A tryptophan in a loop is the landmark of this site on a bacterial BrnT family toxin, where it lies near a glutamate-rich helix. The binder is a nanobody, numbered sequentially rather than by an antibody scheme. All structures and outcomes here are computed, not measured.

Target: MRAISSIKWTEENVQHIARHGIRPEEVEEVCFNEDNVPFIRSGRENLHYVFGRTYSGRFLFVVAKFARHGEARVITARDMNTWEKNYFKKRGK

Starting nanobody: EVQLVESGGGLVQAGESLRLSCAASGSTSNFNMMGWYRQPPGKQREGVAAIYNRNFIWYAESVKGRFAISKANAKNTVYLQMNSLRPEDTAVYYCKVRIGRRRYWGQGTQVTVSS

Folding the sequences together gives this model.
């Protein structure tokens, strides 16, 4: 199931990602980017690791927990490090 | 197919107000996101304000307290009330909506704030 249709935003998770200089719009862009499709890895307990780019080209790493009805809850978001950028760039090659 | 039409832009002096409207048409009813981006001259497009999941409202720090986003669900219309306008608010303003993974952009409306 990769059909995320929404992200549940709360003041708490908005403030959390703001500590990394990241806005909700940037996470939305990463998760729903049709031009530069995100790379998603599944983890334990419905955690998902989302590697993707914003419309402006910023490389973000997002940790989200998937819930019912295509809703995802953001746990954290930050810029990718160098290894993650290389990992993302080489996907599908 | 959803089509978005923005209106309400124009030329105003610093300190004045404008209200932007974005009417959505098409066969769809509920949006996961409705909001506004802007592109200042020579700069990248940036988010301004958004309503997520019908009830969570977010504002960029540069507009908090001056801008207010709202919507009229029966009309599939989102509004941006822009008060205490500053020259740095000068930009083309774009409406955006999203349903699931599909996103739609308006054509843009120019807002120019002279000092």
């Amino acid at each position: 199931m990769r059909a995320i249709s929404s992200i549940k935003w709360t003041e708490e998770n908005v403030q959390h990602i703001a500590r990394h200089g990241i806005r909700p719009e940037e996470v939305e862009e990463v998760c729903f980017n049709e031009d530069n499709v995100p790379f998603i890895r599944s983890g334990r307990e419905n955690l998902h690791y989302v590697f993707g780019r914003t419309y402006s080209g910023r490389f973000l790493f997002v940790v989200a927990k998937f819930a019912r009805h295509g809703e995802a809850r953001v746990i954290t978001a930050r810029d990718m490090n160098t290894w993650e950028k290389n990992y993302f760039k080489k996907r599908g090659k | 197919e959803v089509q978005l039409v923005e209106s309400g832009g124009g030329l105003v002096q610093a300190g004045e107000s404008l209200r932007l409207s974005c009417a959505a048409s098409g066969s769809t009813s509920n949006f996961n996101m409705m909001g506004w981006y802007r592109q200042p001259p020579g700069k990248q497009r940036e988010g301004v304000a958004a309503i997520y999941n019908r009830n969570f409202i977010w504002y960029a720090e540069s507009v908090k307290g001056r801008f207010a986003i709202s919507k009229a669900n029966a009309k599939n219309t989102v509004y941006l009330q822009m008060n205490s306008l500053r020259p740095e608010d000068t930009a083309v303003y774009y409406c955006k909506v999203r349903i699931g993974r599909r996103r739609y952009w308006g054509q843009g409306t120019q807002v120019t704030v002279s000092s």

Initially, the binder's CDR2 covers target Trp9 and Pro24, while CDR3 reaches target Glu28, Phe32 and Tyr55. Each step mutates the working design, the best nanobody so far.

## Step 1: All three CDRs

What Asn32His/Tyr52Asp/Phe56Tyr/Arg98Lys does is sharply reduce predicted binding. No reliable pose emerges, so the new contacts are unknown. Tyr52 normally rests against target Trp9, Pro24 and Glu28, and Arg98 pairs with that glutamate. Asp52 could lose the packing and repel the acid, although no mutation is isolated.

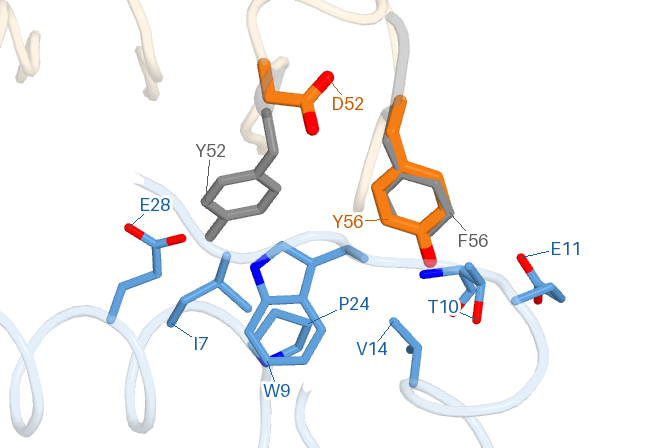
Phe56Tyr/Tyr52Asp is overlaid on the earlier pose, old side chains gray and new ones orange, with target residues including Trp9 and Glu28 in blue. Dashes in these pictures mark polar contacts in a single prediction; the discussion ignores those that don't recur across predictions.

## Step 2: Two prolines, aspartate and valine

If Asn30Pro/Asn53Asp/Phe56Val/Arg103Pro is made, predicted binding is comparable. The binder shifts, with Val56 keeping most of phenylalanine's packing. Asp53 loses the hydrogen bond to target Ile7, and Pro103 gives up target Asp35 and Tyr55, suggesting these contacts are dispensable in this pose. The starting design stays.

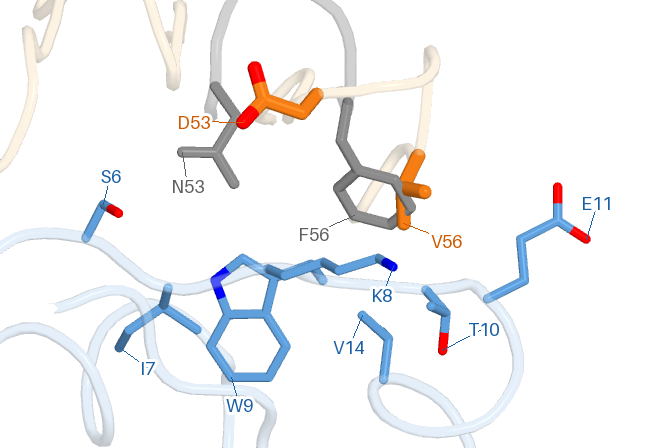
Phe56Val/Asn53Asp appears beside target Ile7, Trp9 and Val14.

## Step 3: Positions 52, 96 and 100

The Tyr52Trp/Lys96Ile/Gly100Asn variant is predicted to bind less strongly than the working design. Trp52 retains tyrosine's packing partners and Asn100 meets target Ser5, but Ile96 cannot replace lysine's hydrogen bond to target Tyr55. Several bonds to the target backbone also disappear, perhaps outweighing the new contacts.

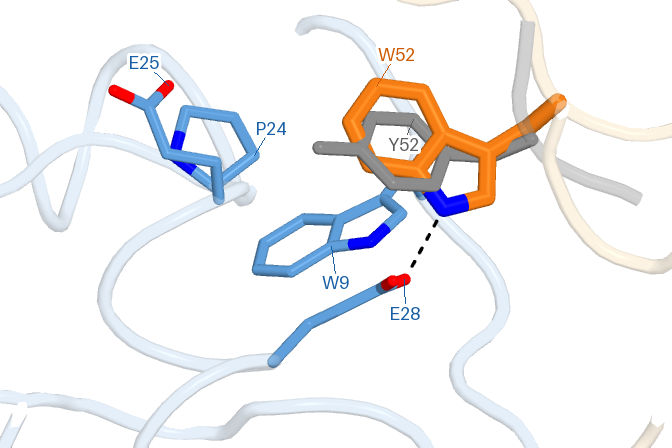
Tyr52Trp sits among target Trp9, Pro24, Glu25 and Glu28.

## Step 4: Position 54

Arg54Asn modifies CDR2, and predicted affinity falls steeply. Arg54 has no stable target contact and the variant cannot be placed confidently, so the contacts offer no explanation.

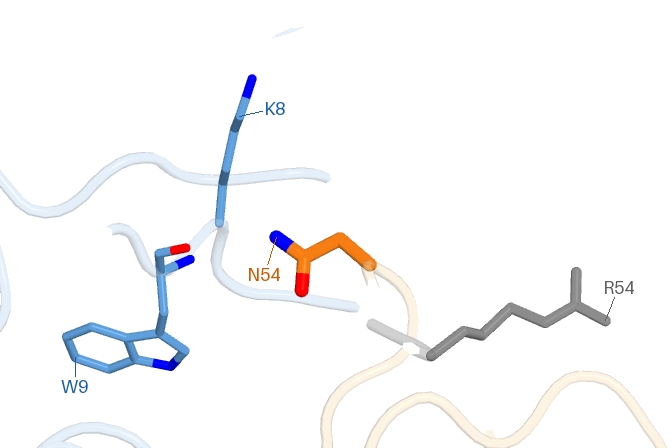
Arg54Asn is overlaid on the earlier pose near target Lys8 and Trp9.

## Step 5: Position 56

There is reason to expect that Phe56Leu makes binding much weaker. The original CDR2 ring covers target Trp9, Thr10, Glu11 and Val14. A smaller side chain may cover them less well in this background, but the variant's pose is too uncertain to tell.

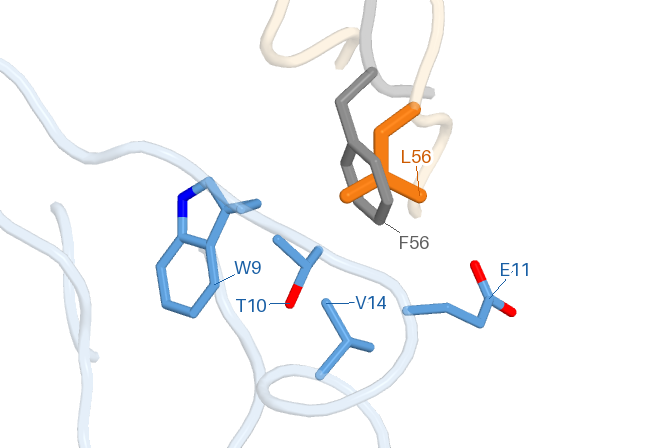
Phe56Leu is shown with target Trp9, Thr10, Glu11 and Val14.

## Step 6: Positions 32, 52 and 99

If the binder takes on Asn32Tyr/Tyr52Leu/Ile99Val, its predicted engagement is severely impaired. No dependable pose results. Of the replaced residues, only Tyr52 makes substantial contact, including a hydrogen bond to the backbone of target Glu25. Losing its ring and hydroxyl is a plausible but unproven cause.

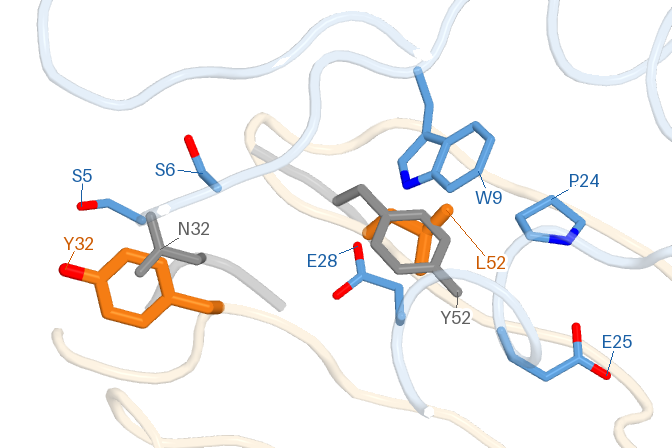
Tyr52Leu/Asn32Tyr appears with target Ser5, Trp9, Pro24 and Glu28.

## Step 7: Positions 31, 54 and 99

Phe31Ile/Arg54Asn/Ile99Val basically leaves predicted binding as it was. Asn54 gains a hydrogen bond to the backbone of target Trp9 while Asn53 loses its own to target Ile7, possibly an even trade. Positions 31 and 99 make no lasting contact, leaving the contrast with step 4 unexplained. Nothing is carried forward.

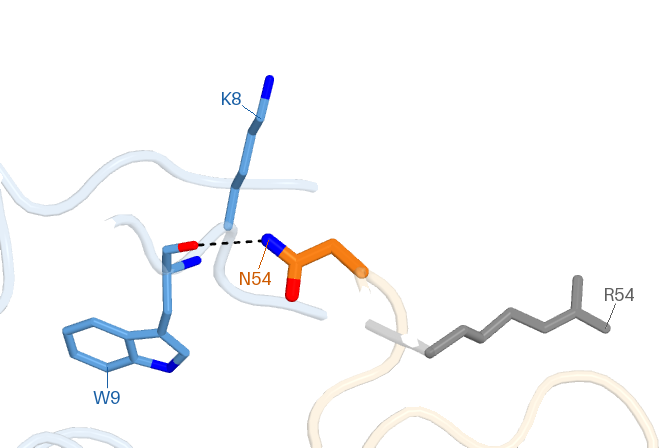
Arg54Asn lies beside target Lys8 and Trp9.

## Step 8: Positions 33, 56 and 103

If Met33Arg/Phe56Leu/Arg103Gln is made, binding is expected to be poorer. Arg33 in CDR1 gains a salt bridge to target Glu28, but the binder shifts, Leu56 holds only target Val14, and Gln103 loses arginine's contacts. The new ion pair apparently does not compensate.

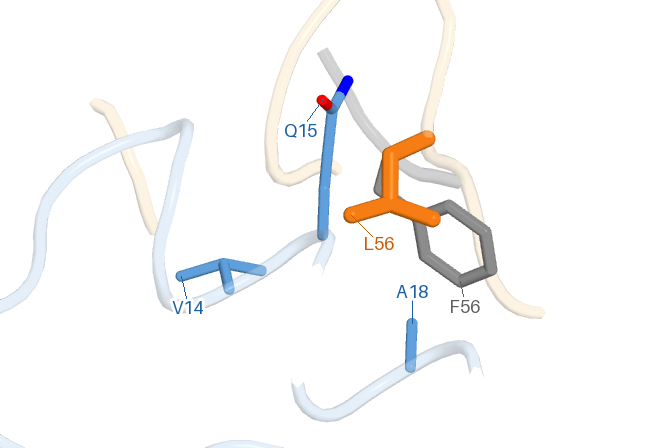
Phe56Leu is shown near target Val14, Gln15 and Ala18, with the old binder overlaid on the new pose.

## Step 9: Positions 56, 99 and 103

The Phe56Leu/Ile99Leu/Arg103Asn variant is predicted to bind more strongly, and becomes the working design. Position 103 exchanges contacts with target Asp35 and Tyr55 for a hydrogen bond to the backbone of target Phe32. Leu56 rests on target Trp9 and Thr10, while Leu99 has no stable partner. Since Phe56Leu alone fares badly, the short amide of Asn103 is a plausible contributor, though not isolated here.

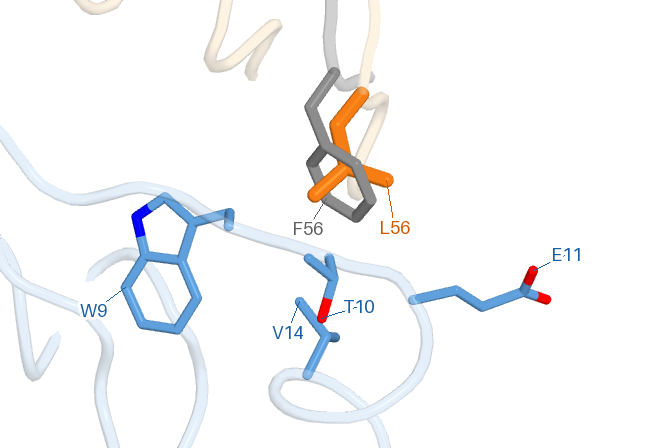
Phe56Leu faces target Trp9, Thr10, Glu11 and Val14.

## Step 10: Positions 58, 96 and 101

Trp58Asn/Lys96Tyr/Arg101Leu modifies the binder, and computed affinity holds steady. Asn58 keeps only target Pro24, Tyr96 loses the bond to target Tyr55, and Leu101 lies against target Ser5 and Phe32 without arginine's backbone bond. New contacts between Asn103 and target Glu34 may offset these losses. The mutations are not kept.

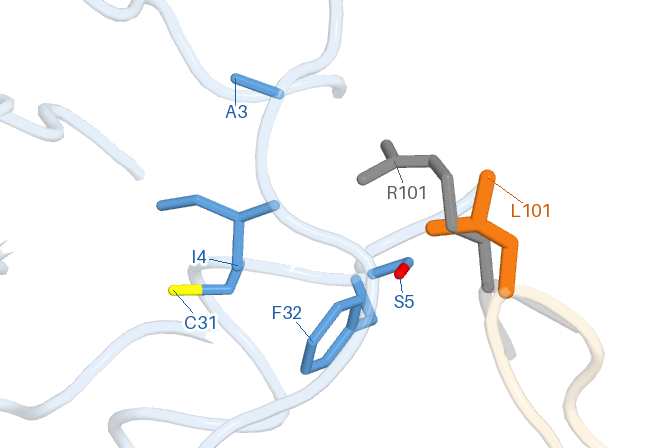
Arg101Leu is shown among target Ala3, Ile4, Ser5 and Phe32.

## Step 11: Position 54 again

There is reason to expect that Arg54Asn now makes binding stronger, and it is kept. Unlike arginine, Asn54 hydrogen-bonds to the backbone of target Trp9, taking over from Asn53, while Asn103 adds a backbone bond to target Glu34. Set against steps 4 and 7, this suggests the mutation's value depends on the surrounding sequence.

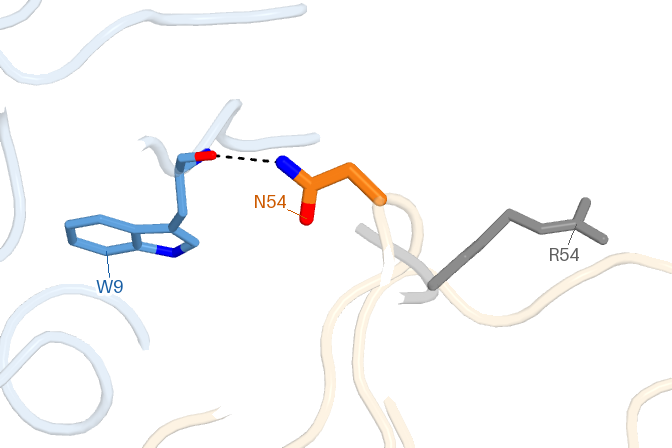
Arg54Asn is drawn with target Trp9.

## Step 12: Position 28

If the binder takes on Thr28Ser, its modelled engagement is preserved. Neither side chain at this CDR1 position has a steady target partner, and the working design is unchanged.

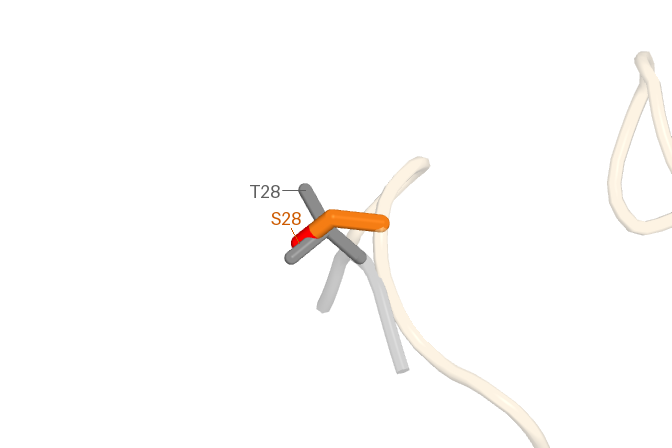
Thr28Ser has no target residue near enough to draw.

## Step 13: Positions 54, 56 and 103

What Asn54Arg/Leu56Phe/Asn103Arg does is greatly reduce predicted binding. Phe56 covers the same residues as leucine, and Arg103 regains target Asp35 and Tyr55, but the asparagines' hydrogen bonds to target Trp9, Phe32 and Glu34 vanish. Together, those bonds appear worth more than the restored contacts.

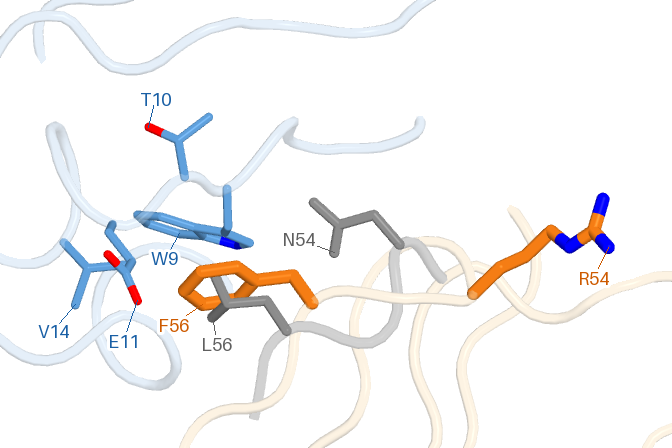
Leu56Phe/Asn54Arg appears beside target Trp9, Thr10, Glu11 and Val14.

## Step 14: CDR1 and CDR2

If Thr28Ser/Asn53Asp/Asn55Asp/Trp58Tyr is made, predicted binding is better, and all four mutations are kept. Tyr58 retains target Arg23 and Pro24 but packs against Val14 instead of Glu25, and binder Asn103 gains another bond to target Glu34. Tyrosine may fit this patch better, although the other three mutations, which make no stable contact, could act indirectly.

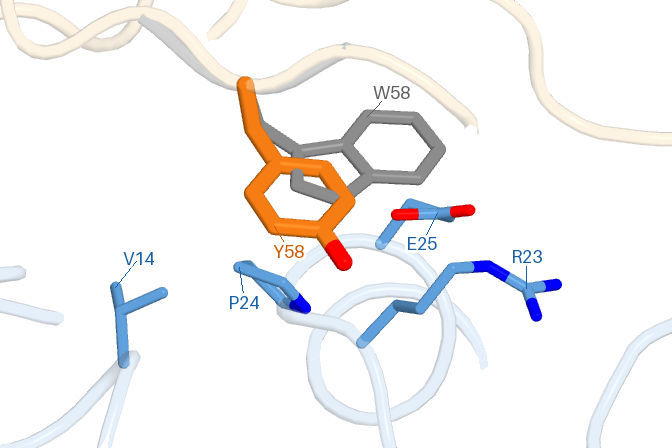
Trp58Tyr sits near target Val14, Arg23, Pro24 and Glu25.

## Step 15: Position 103

The Asn103Pro variant is predicted to bind far less strongly than the working design. Proline lacks both a side-chain amide and a backbone NH, and the bonds to target Phe32 and Glu34 go, along with binder Arg102's salt bridge to Glu34. Proline may be tolerated in step 2 because that background has no Asn103 network to lose.

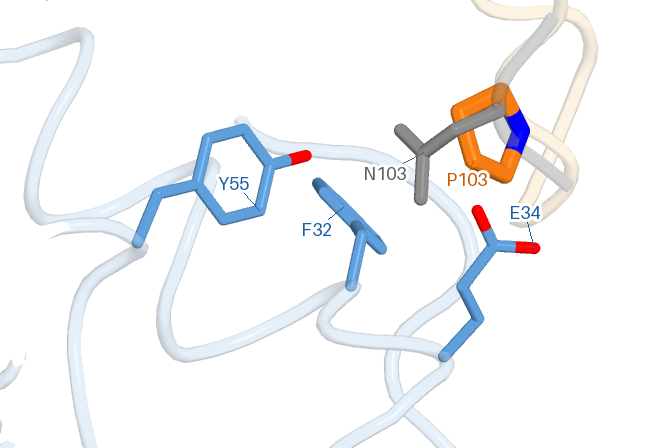
Asn103Pro is shown with target Phe32, Glu34 and Tyr55.

## Step 16: Position 33

Met33Glu modifies CDR1, and predicted affinity falls sharply. Methionine only grazes target Glu28, whereas glutamate puts a like charge beside it. Repulsion probably unsettles the interface, where CDR3 also loses bonds to target Tyr55 and Glu34.

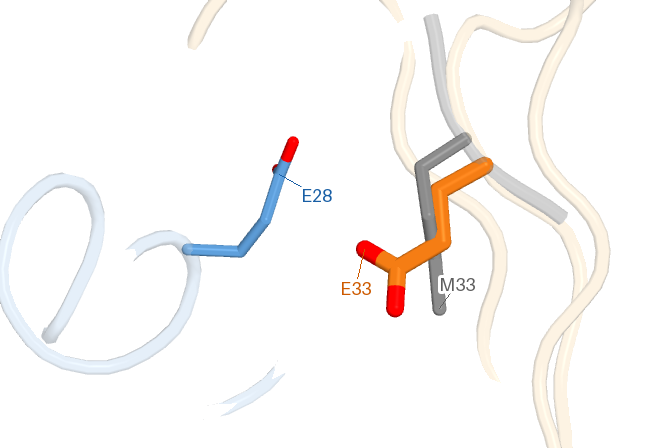
Met33Glu lies next to target Glu28.

## The resulting design

The best design comes from step 14 and is predicted to bind far better than the start. It carries Thr28Ser/Asn53Asp/Arg54Asn/Asn55Asp/Phe56Leu/Trp58Tyr/Ile99Leu/Arg103Asn.

Final nanobody: EVQLVESGGGLVQAGESLRLSCAASGSSSNFNMMGWYRQPPGKQREGVAAIYDNDLIYYAESVKGRFAISKANAKNTVYLQMNSLRPEDTAVYYCKVRLGRRNYWGQGTQVTVSS

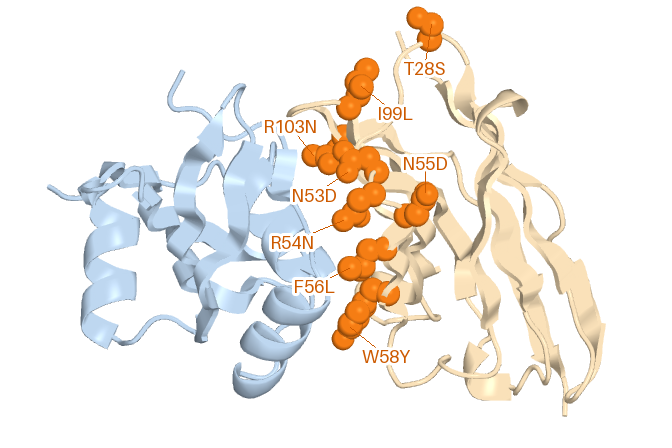
The final complex shows the target in pale blue, the binder in pale orange and its mutated side chains as orange spheres.

## What the target wants

In CDR2, the predictions favor Tyr52 against target Trp9, Pro24 and Glu28, an amide at 54 for the Trp9 backbone, a hydrophobic side chain at 56, and tyrosine at 58 over target Val14, Arg23 and Pro24. Asn54 and Leu56 need their context, since each fares badly alone in the starting design.

In CDR3, they favor Asn103 bonding to target Phe32 and Glu34. The best model also keeps Arg98 and Arg102 paired with target Glu28 and Glu34, Arg101 along the target's N-terminal segment, and Lys96 bonded to target Tyr55. Framework Tyr37 and Trp105 add aromatic packing on that tyrosine.

The predictions argue against acid at binder position 33, proline in place of Asn103 and, less certainly, any of the tested replacements for Tyr52. Gaining a salt bridge does not by itself ensure better predicted binding.